Sequence changes in a minibinder against a nitroreductase family deazaflavin-dependent oxidoreductase

The target was the nitroreductase family deazaflavin-dependent oxidoreductase from Actinomycetes, shown here as a sequence that may be one domain of the protein: MNRVEHTGHMRNTQRPSPPTGVKRRLLRAPVTLYRWHLGGLLGHRFLLLEHVGRRSGKTRQVVLEVVDHDDASDSWVVAAGYGTASDWYRNLTAHPRARVQVGRRRSEVEADFLGTEEGGDLMAYYGSVHPRIGVRLCKSMGFDVDGTPEDFREAGRHIHFVRLRPVRA
The binder was an 85-residue minibinder, and the starting design had this sequence: NKLEKFIEFLKKLLKFYQNEVKDYEKNKDKGKEPDITVEEYEQAKIAVLILELILNEYDEEQLREIYKRFAKDEEGNEMYKAIME

In silico complex, binder last:
Amino acid sequence: MNRVEHTGHMRNTQRPSPPTGVKRRLLRAPVTLYRWHLGGLLGHRFLLLEHVGRRSGKTRQVVLEVVDHDDASDSWVVAAGYGTASDWYRNLTAHPRARVQVGRRRSEVEADFLGTEEGGDLMAYYGSVHPRIGVRLCKSMGFDVDGTPEDFREAGRHIHFVRLRPVRA
Amino acid sequence: NKLEKFIEFLKKLLKFYQNEVKDYEKNKDKGKEPDITVEEYEQAKIAVLILELILNEYDEEQLREIYKRFAKDEEGNEMYKAIME
Repeated sequence: MNRVEHTGHMRNTQRPSPPTGVKRRLLRAPVTLYRWHLGGLLGHRFLLLEHVGRRSGKTRQVVLEVVDHDDASDSWVVAAGYGTASDWYRNLTAHPRARVQVGRRRSEVEADFLGTEEGGDLMAYYGSVHPRIGVRLCKSMGFDVDGTPEDFREAGRHIHFVRLRPVRA
Repeated sequence: NKLEKFIEFLKKLLKFYQNEVKDYEKNKDKGKEPDITVEEYEQAKIAVLILELILNEYDEEQLREIYKRFAKDEEGNEMYKAIME
């Protein structure tokens, strides 16, 4: 299954929505929503990534879902469901030094891009511990999984995972 | 009451993002170019998850805490105007 095969927006579909310029402002809202609840119930489920735009050099922000946290290294793993089609992923590829905020805590990190087999192992483990969340995560990235470890592993081999490792851990 | 209006705002905001997600996927399925980027689509899906968490899991005290932060946030107030007005 290919997530990018959902093509085109129907330009003539009318909805009660704000003007285009305001719509663009609204589409950056997850950063705003995240900031309203510093350190609250969002906990370790989401993180705020601050990264450098590869063309502009300017700081950019995006909220990402956390799929793993390793206590020993204090590192976080996030999924790039659309890989190189996402600006944040391309920016980290070009400039792997970034900052993250999880709850109220901020840290400087370096991006480490997981290989195919490590991604498969991660997803199989994640699905074994959190089967319903794991199925939802895979589906949100275009993978229908049957809930078996083998199917989770196969999906994980095709998902782009990034480990965000503290620079001074 | 201000809290009720805030909850109404969050529900309308959730609907806005749900519609954006649906429109993106529908257009991609039909071979049409979406009018938002893939990153904007990814962020809309995250916004849906966060808003669903807030609306389904937070009690009144937690919602009032979020409201206090929202009330002081210029960007949040601009969003409120765009959705509620």
Every structure, contact and verdict on binding reported here was computed by structure prediction, and none was measured.

The first design carried the substitutions I50V and Q62S, and its predicted affinity was flagged as down from the starting design, which remained the best design so far. Binder residue 50 lies in helix 2, where both Ile50 and Val50 packed against Leu33, Leu42 and Phe46 of the target. Gln62, in helix 3, had lain against target Leu41, and Ser62 made no lasting contact. Both new side chains are smaller, so poorer filling of the interface may have contributed, although the pair cannot be separated.

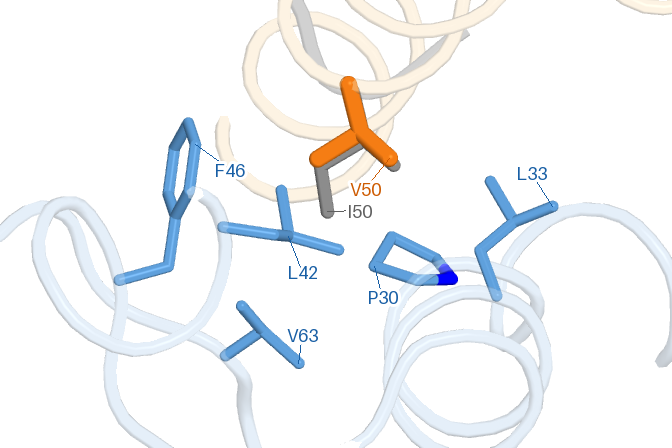
Close-up of I50V, with the old side chain in gray, the new one in orange and target residues Pro30, Leu33, Leu42, Phe46 and Val63 in blue. These views use one predicted model apiece and draw its polar contacts as dashes; the discussion ignores those that don't recur across predictions.

What E25L and K32H produced in the next design, where the target was concerned, was weaker predicted binding, and the starting design was kept. Glu25, in helix 1 of the binder, had packed on target His6, whereas Leu25 found no stable partner. Lys32, in the following loop, had made only a slight contact with target Met10, and His32 lost it. Binder Glu78 gained packing on target Arg25. The loss of contacts near the start of the target chain may have outweighed that gain.

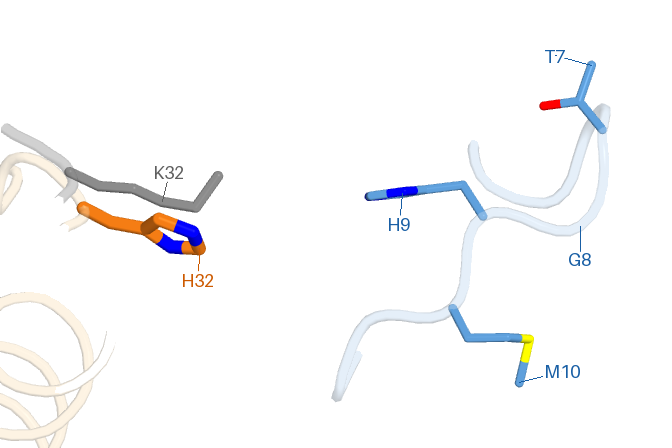
Close-up of K32H, with target residues Thr7, Gly8, His9 and Met10.

Y17F and Y58F came next, and the direction of predicted binding to the target was upward; this became the best design so far, and both substitutions were carried forward. In helix 1, Tyr17 had hydrogen-bonded to the backbone of target Leu26 and packed on Leu26 and Ala29. Phe17 gave up the hydrogen bond but packed on Leu26, Leu27 and Ala29. In a loop, Tyr58 had hydrogen-bonded to target His37 and packed on His37 and Leu41, while Phe58 kept only Leu41. Elsewhere, binder Leu53 and Glu57 gained contacts with target Arg45, and Phe9 lost Trp36. An all-hydrophobic ring may suit the leucines beside both positions, but the two changes were never tested apart.

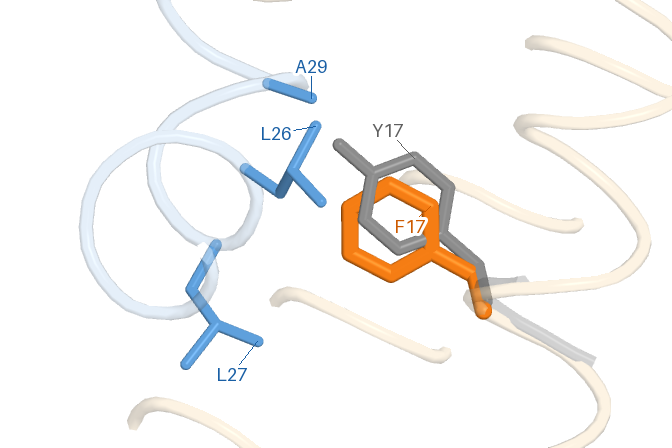
Close-up of Y17F, with target residues Leu26, Leu27 and Ala29.

With K28Y and E42Q, the following design had its predicted affinity flagged as far down, so the best design so far was unchanged. Lys28, in helix 1, had no steady contact with the target. Tyr28 hydrogen-bonded to the backbone of target Gly8 and packed on Gly8, His9 and Arg11. In helix 2, Gln42 still packed on target Tyr82 but lost the hydrogen bond that Glu42 had made to Ser86. The binder's Leu53 and Glu57 also lost Arg45, while Thr37 and Glu40 gained Arg15. The contacts do not fully explain so large a drop.

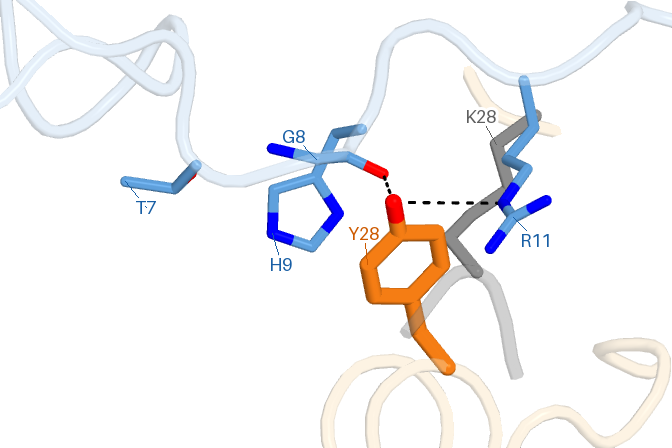
Close-up of K28Y, with target residues Thr7, Gly8, His9 and Arg11.

What R69K and M79Q produced, where the target was concerned, was essentially unaltered predicted binding, and neither was carried forward. In helix 3, Arg69 had packed on target Trp36 and His37, close to the like-charged Arg104; Lys69 kept Trp36 alone. In helix 4, Met79 had packed on Leu26, Ala29 and Thr32. Gln79 kept all three and added hydrogen bonds to Thr32 and to the backbone of Arg25. Binder Lys45 lost its hydrogen bond to target Tyr82. Such gains and losses may roughly have cancelled.

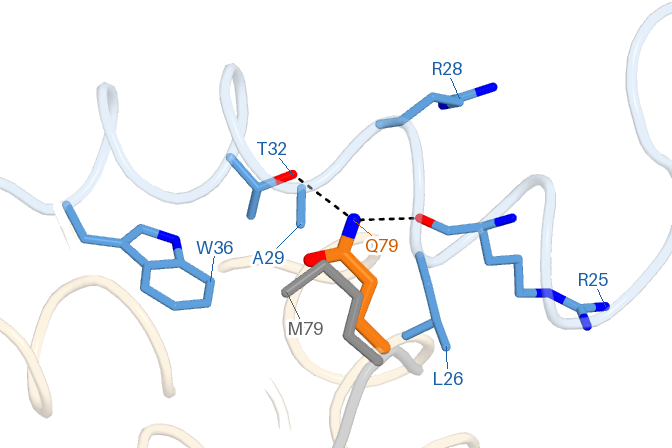
Close-up of M79Q, with target residues Arg25, Leu26, Arg28, Ala29, Thr32 and Trp36.

For E25P and E57A, predicted binding to the target showed no clear direction, and the best design so far stood. Residue 25 touched nothing on the target either before or after the change. At the end of helix 2, Glu57 had formed a salt bridge with target Arg45, which Ala57 could not make. The binder's Ile36 gained packing on Leu27 and its Glu40 on Arg24, while Lys45 again lost Tyr82. The salt bridge at Arg45 may therefore contribute little.

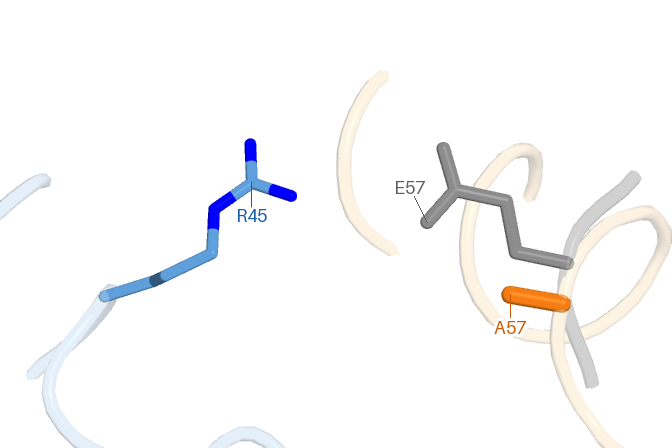
Close-up of E57A, with target residue Arg45.

The next design combined K26E and I46T, and its predicted affinity was flagged as down; the best design so far was retained. Residue 26, in helix 1, had no steady target contact with either side chain. Ile46, in helix 2, had packed on target Phe46 and Val63, and Thr46 packed on both as well as on Pro30. Binder Glu78 also gained a salt bridge with target Arg25. The contact pattern thus does not account for the decline, though threonine's greater polarity may fit these hydrophobic neighbors less well.

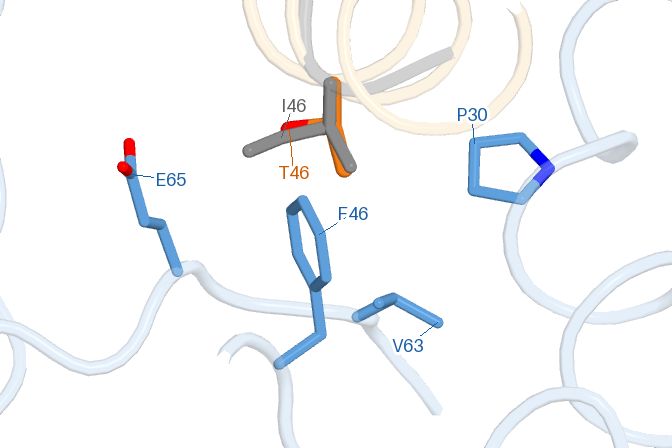
Close-up of I46T, with target residues Pro30, Phe46, Val63 and Glu65.

What F17L and K45L produced, where the target was concerned, was predicted binding at about the same level, and the best design so far kept Phe17 and Lys45. Leu17 made only light contact with target Leu26, Leu27 and Ala29, on which Phe17 had packed. Lys45, in helix 2, had hydrogen-bonded to Tyr82 and to the backbone of Ser140; Leu45 merely grazed Ser140. Binder Glu20 and Ile36 gained packing on Leu27, and Glu40 on Arg24, which may have offset the losses.

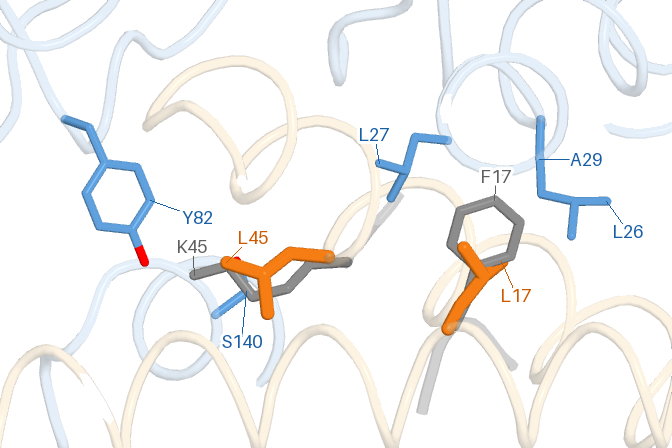
Close-up of F17L and K45L, with target residues Leu26, Leu27, Ala29, Tyr82 and Ser140.

D35N and E57Q were then tried together, and predicted binding to the target moved in neither direction, so neither was adopted. In the loop before helix 2, Asp35 had formed a salt bridge with target Lys23, and Asn35 made only a light contact there. Gln57 lost the salt bridge of Glu57 with target Arg45. Both substitutions removed a negative charge, which suggests that neither salt bridge was important to the prediction.

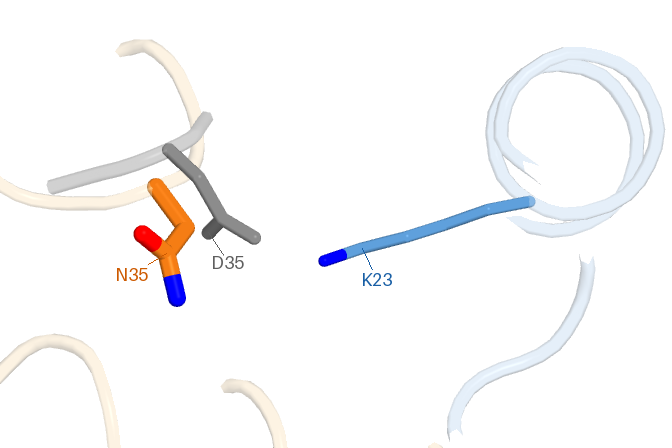
Close-up of D35N, with target residue Lys23.

The design with E40L and L51G had its predicted affinity flagged as up, and it became the best design so far, with both substitutions carried forward. Glu40, in helix 2, had formed a salt bridge with target Arg24 and packed on Leu27; Leu40 packed on both. Leu51, farther along the helix, had packed on target Leu33, and Gly51 made no steady contact. Binder Glu20 gained Lys23 and Leu27, and Ile36 gained Leu27, while Phe6 lost Trp36, Phe17 lost Ala29 and Glu39 lost a hydrogen bond to the backbone of Trp88. Leucine may suit the hydrophobic surface at Leu27, but the gain cannot be assigned to either substitution alone.

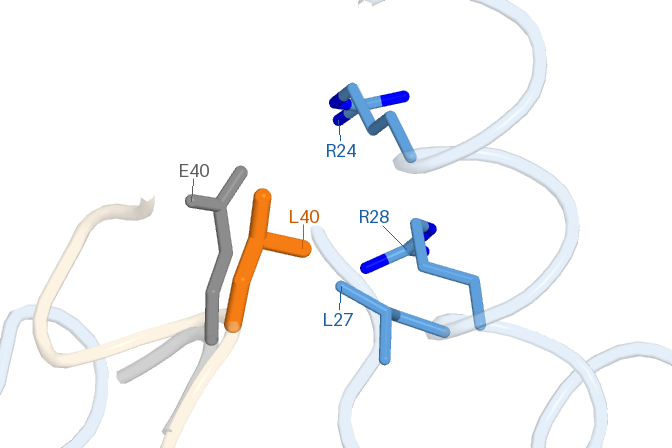
Close-up of E40L, with target residues Arg24, Leu27 and Arg28.

What E39R and E42Y produced, where the target was concerned, was much weaker predicted binding, and the best design so far was unchanged. Both positions are in helix 2. Glu39 had sat near the like-charged Asp87 of the target, and Arg39 instead lay near the like-charged Arg60. Tyr42 lost the hydrogen bond of Glu42 to Ser86, but packed on Tyr82, Ala85 and Ser86 and hydrogen-bonded to the backbone of Tyr82. The binder shifted on the target, and its Glu20 and Ile36 lost Leu27. Accommodating the larger tyrosine may have caused that shift.

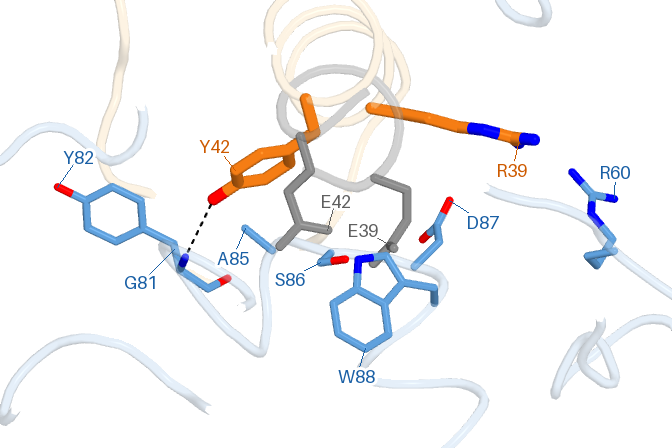
Close-up of E42Y and E39R, with target residues Arg60, Gly81, Tyr82, Ala85, Ser86, Asp87 and Trp88.

K28Y and M79Q followed, and predicted binding to the target again had no clear direction; the best design so far stayed in place. This time Tyr28, like Lys28, had no steady target contact. Gln79 packed on target Leu26 just as Met79 had. Binder Glu75 gained a salt bridge with Arg25, whereas Glu65 lost Leu38 and Leu41 and Asp73 lost its salt bridge with Arg35. Gln79 may be long enough to replace methionine at Leu26.

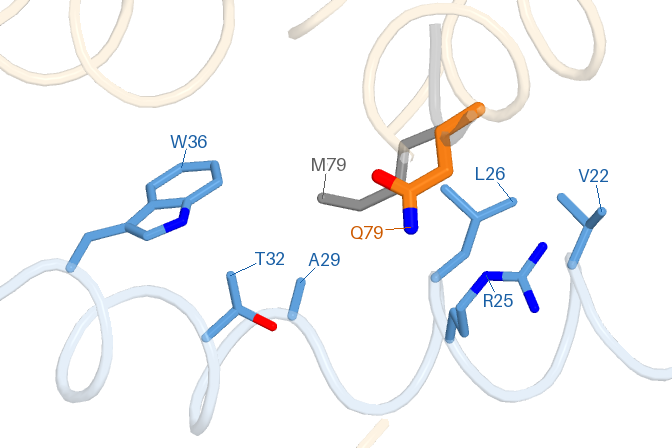
Close-up of M79Q, with target residues Val22, Arg25, Leu26, Ala29, Thr32 and Trp36.

With E39Y and I50T, the next design had its predicted affinity flagged as far down, and it was set aside. Tyr39 only brushed target Arg60 and Asp87. Ile50 had packed on Pro30, Leu42 and Phe46, but Thr50 lost Pro30 and touched the other two lightly. The binder shifted, and its Phe16 lost Pro18, Phe17 lost Leu26 and Glu20 lost Leu27. Threonine, smaller and more polar than isoleucine, may have filled this hydrophobic site poorly.

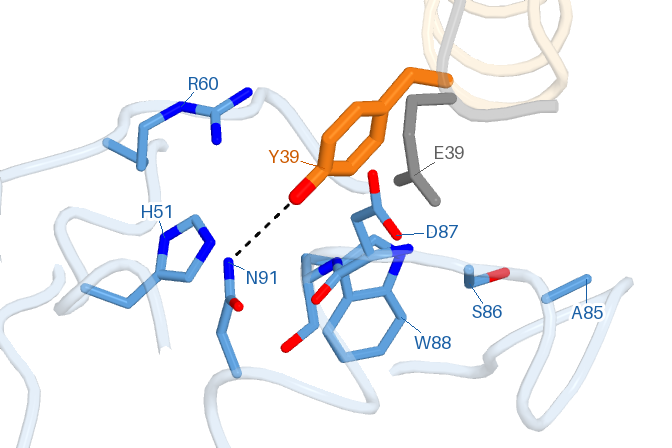
Close-up of E39Y, with target residues His51, Arg60, Ala85, Ser86, Asp87, Trp88 and Asn91.

What E20R and E57R produced, where the target was concerned, was much weaker predicted binding, and the best design so far was kept. In helix 1, Glu20 had formed a salt bridge with target Lys23 and packed on Lys23 and Leu27; Arg20 had no steady contact. Arg57 likewise lost the salt bridge of Glu57 with Arg45. Binder Phe16 lost Pro18 and Leu27, and Asp35 lost Lys23. Repulsion between the new arginines and the target's positive residues is a likely contributor.

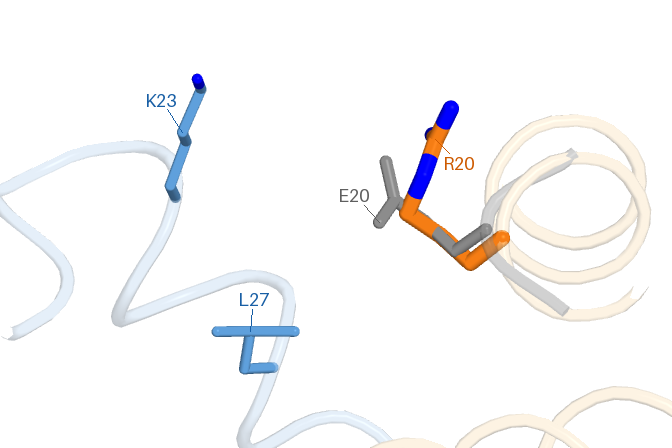
Close-up of E20R, with target residues Lys23 and Leu27.

For D35Q and E65F, predicted binding to the target was without direction, and the best design so far remained. Gln35 lost the salt bridge of Asp35 with target Lys23. In helix 3, Glu65 had packed on Leu38 and Leu41 and formed a salt bridge with Arg104; Phe65 packed on Leu38 alone. Binder Gln62 also lost Leu41. The hydrophobic phenylalanine may have partly compensated at Leu38.

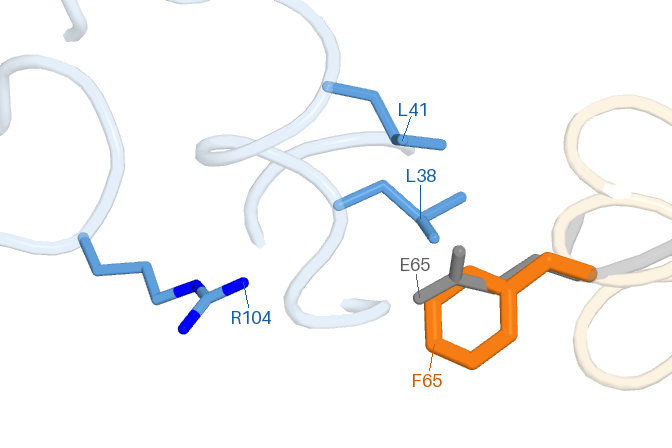
Close-up of E65F, with target residues Leu38, Leu41 and Arg104.

The design with I54T and E75D had its predicted affinity flagged as far down, and neither substitution was adopted. Ile54, in helix 2, had touched target Leu33 lightly, and Thr54 instead hydrogen-bonded to His37. In helix 4, Glu75 had hydrogen-bonded to and packed on Thr32 while forming a salt bridge with Arg35; Asp75 kept only the salt bridge. Binder Phe16 lost Pro18, Leu40 lost Arg24 and Ile46 lost Leu64. The shorter aspartate may reach too little of this site.

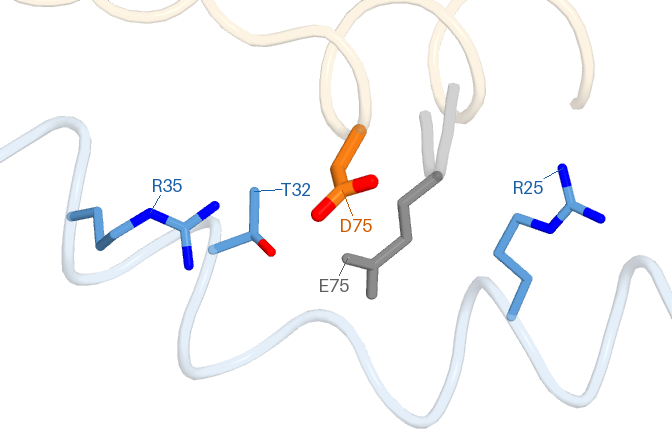
Close-up of E75D, with target residues Arg25, Thr32 and Arg35.

The best design overall was therefore the one that combined Y17F, Y58F, E40L and L51G, and it was predicted to bind far better than the starting design. Its sequence was: NKLEKFIEFLKKLLKFFQNEVKDYEKNKDKGKEPDITVELYEQAKIAVLIGELILNEFDEEQLREIYKRFAKDEEGNEMYKAIME

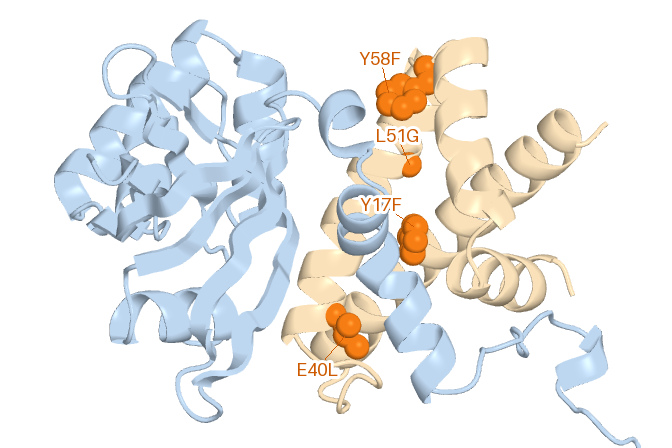
The whole final complex, with the target in pale blue, the binder in pale orange and the side chains that differ from the starting design as orange spheres.

For this target, the predictions favored a hydrophobic core flanked by acidic residues. In helix 1, position 17 called for a hydrophobic side chain facing Leu26 and Leu27: phenylalanine was part of an improvement, and leucine was tolerated. In helix 2, leucine at position 40 may serve the same surface, although it arrived together with L51G. Isoleucine was favored at positions 46 and 50, near Pro30 and Phe46; valine or threonine at 50 and threonine at 46 all appeared in weaker designs, each with a second substitution.

Around this core, the target offers Lys23, Arg25, Arg35, Arg45 and Arg104. Glutamate appeared valuable at position 20, facing Lys23, and at position 75, facing Thr32 and Arg35, though each was tested only within a pair. Not every salt bridge mattered equally: neutral residues at positions 35 and 57 left the prediction about level, as did phenylalanine at 65. Position 79 accepted glutamine twice.

The predictions advised against placing arginine opposite the target's basic residues, and against polar or undersized replacements in the core. They also favored leaving Glu39 and Glu42 in place, since every design that changed either was much weaker, though always alongside another change. New contacts alone were a poor guide, because several designs gained them and were still predicted to bind less well.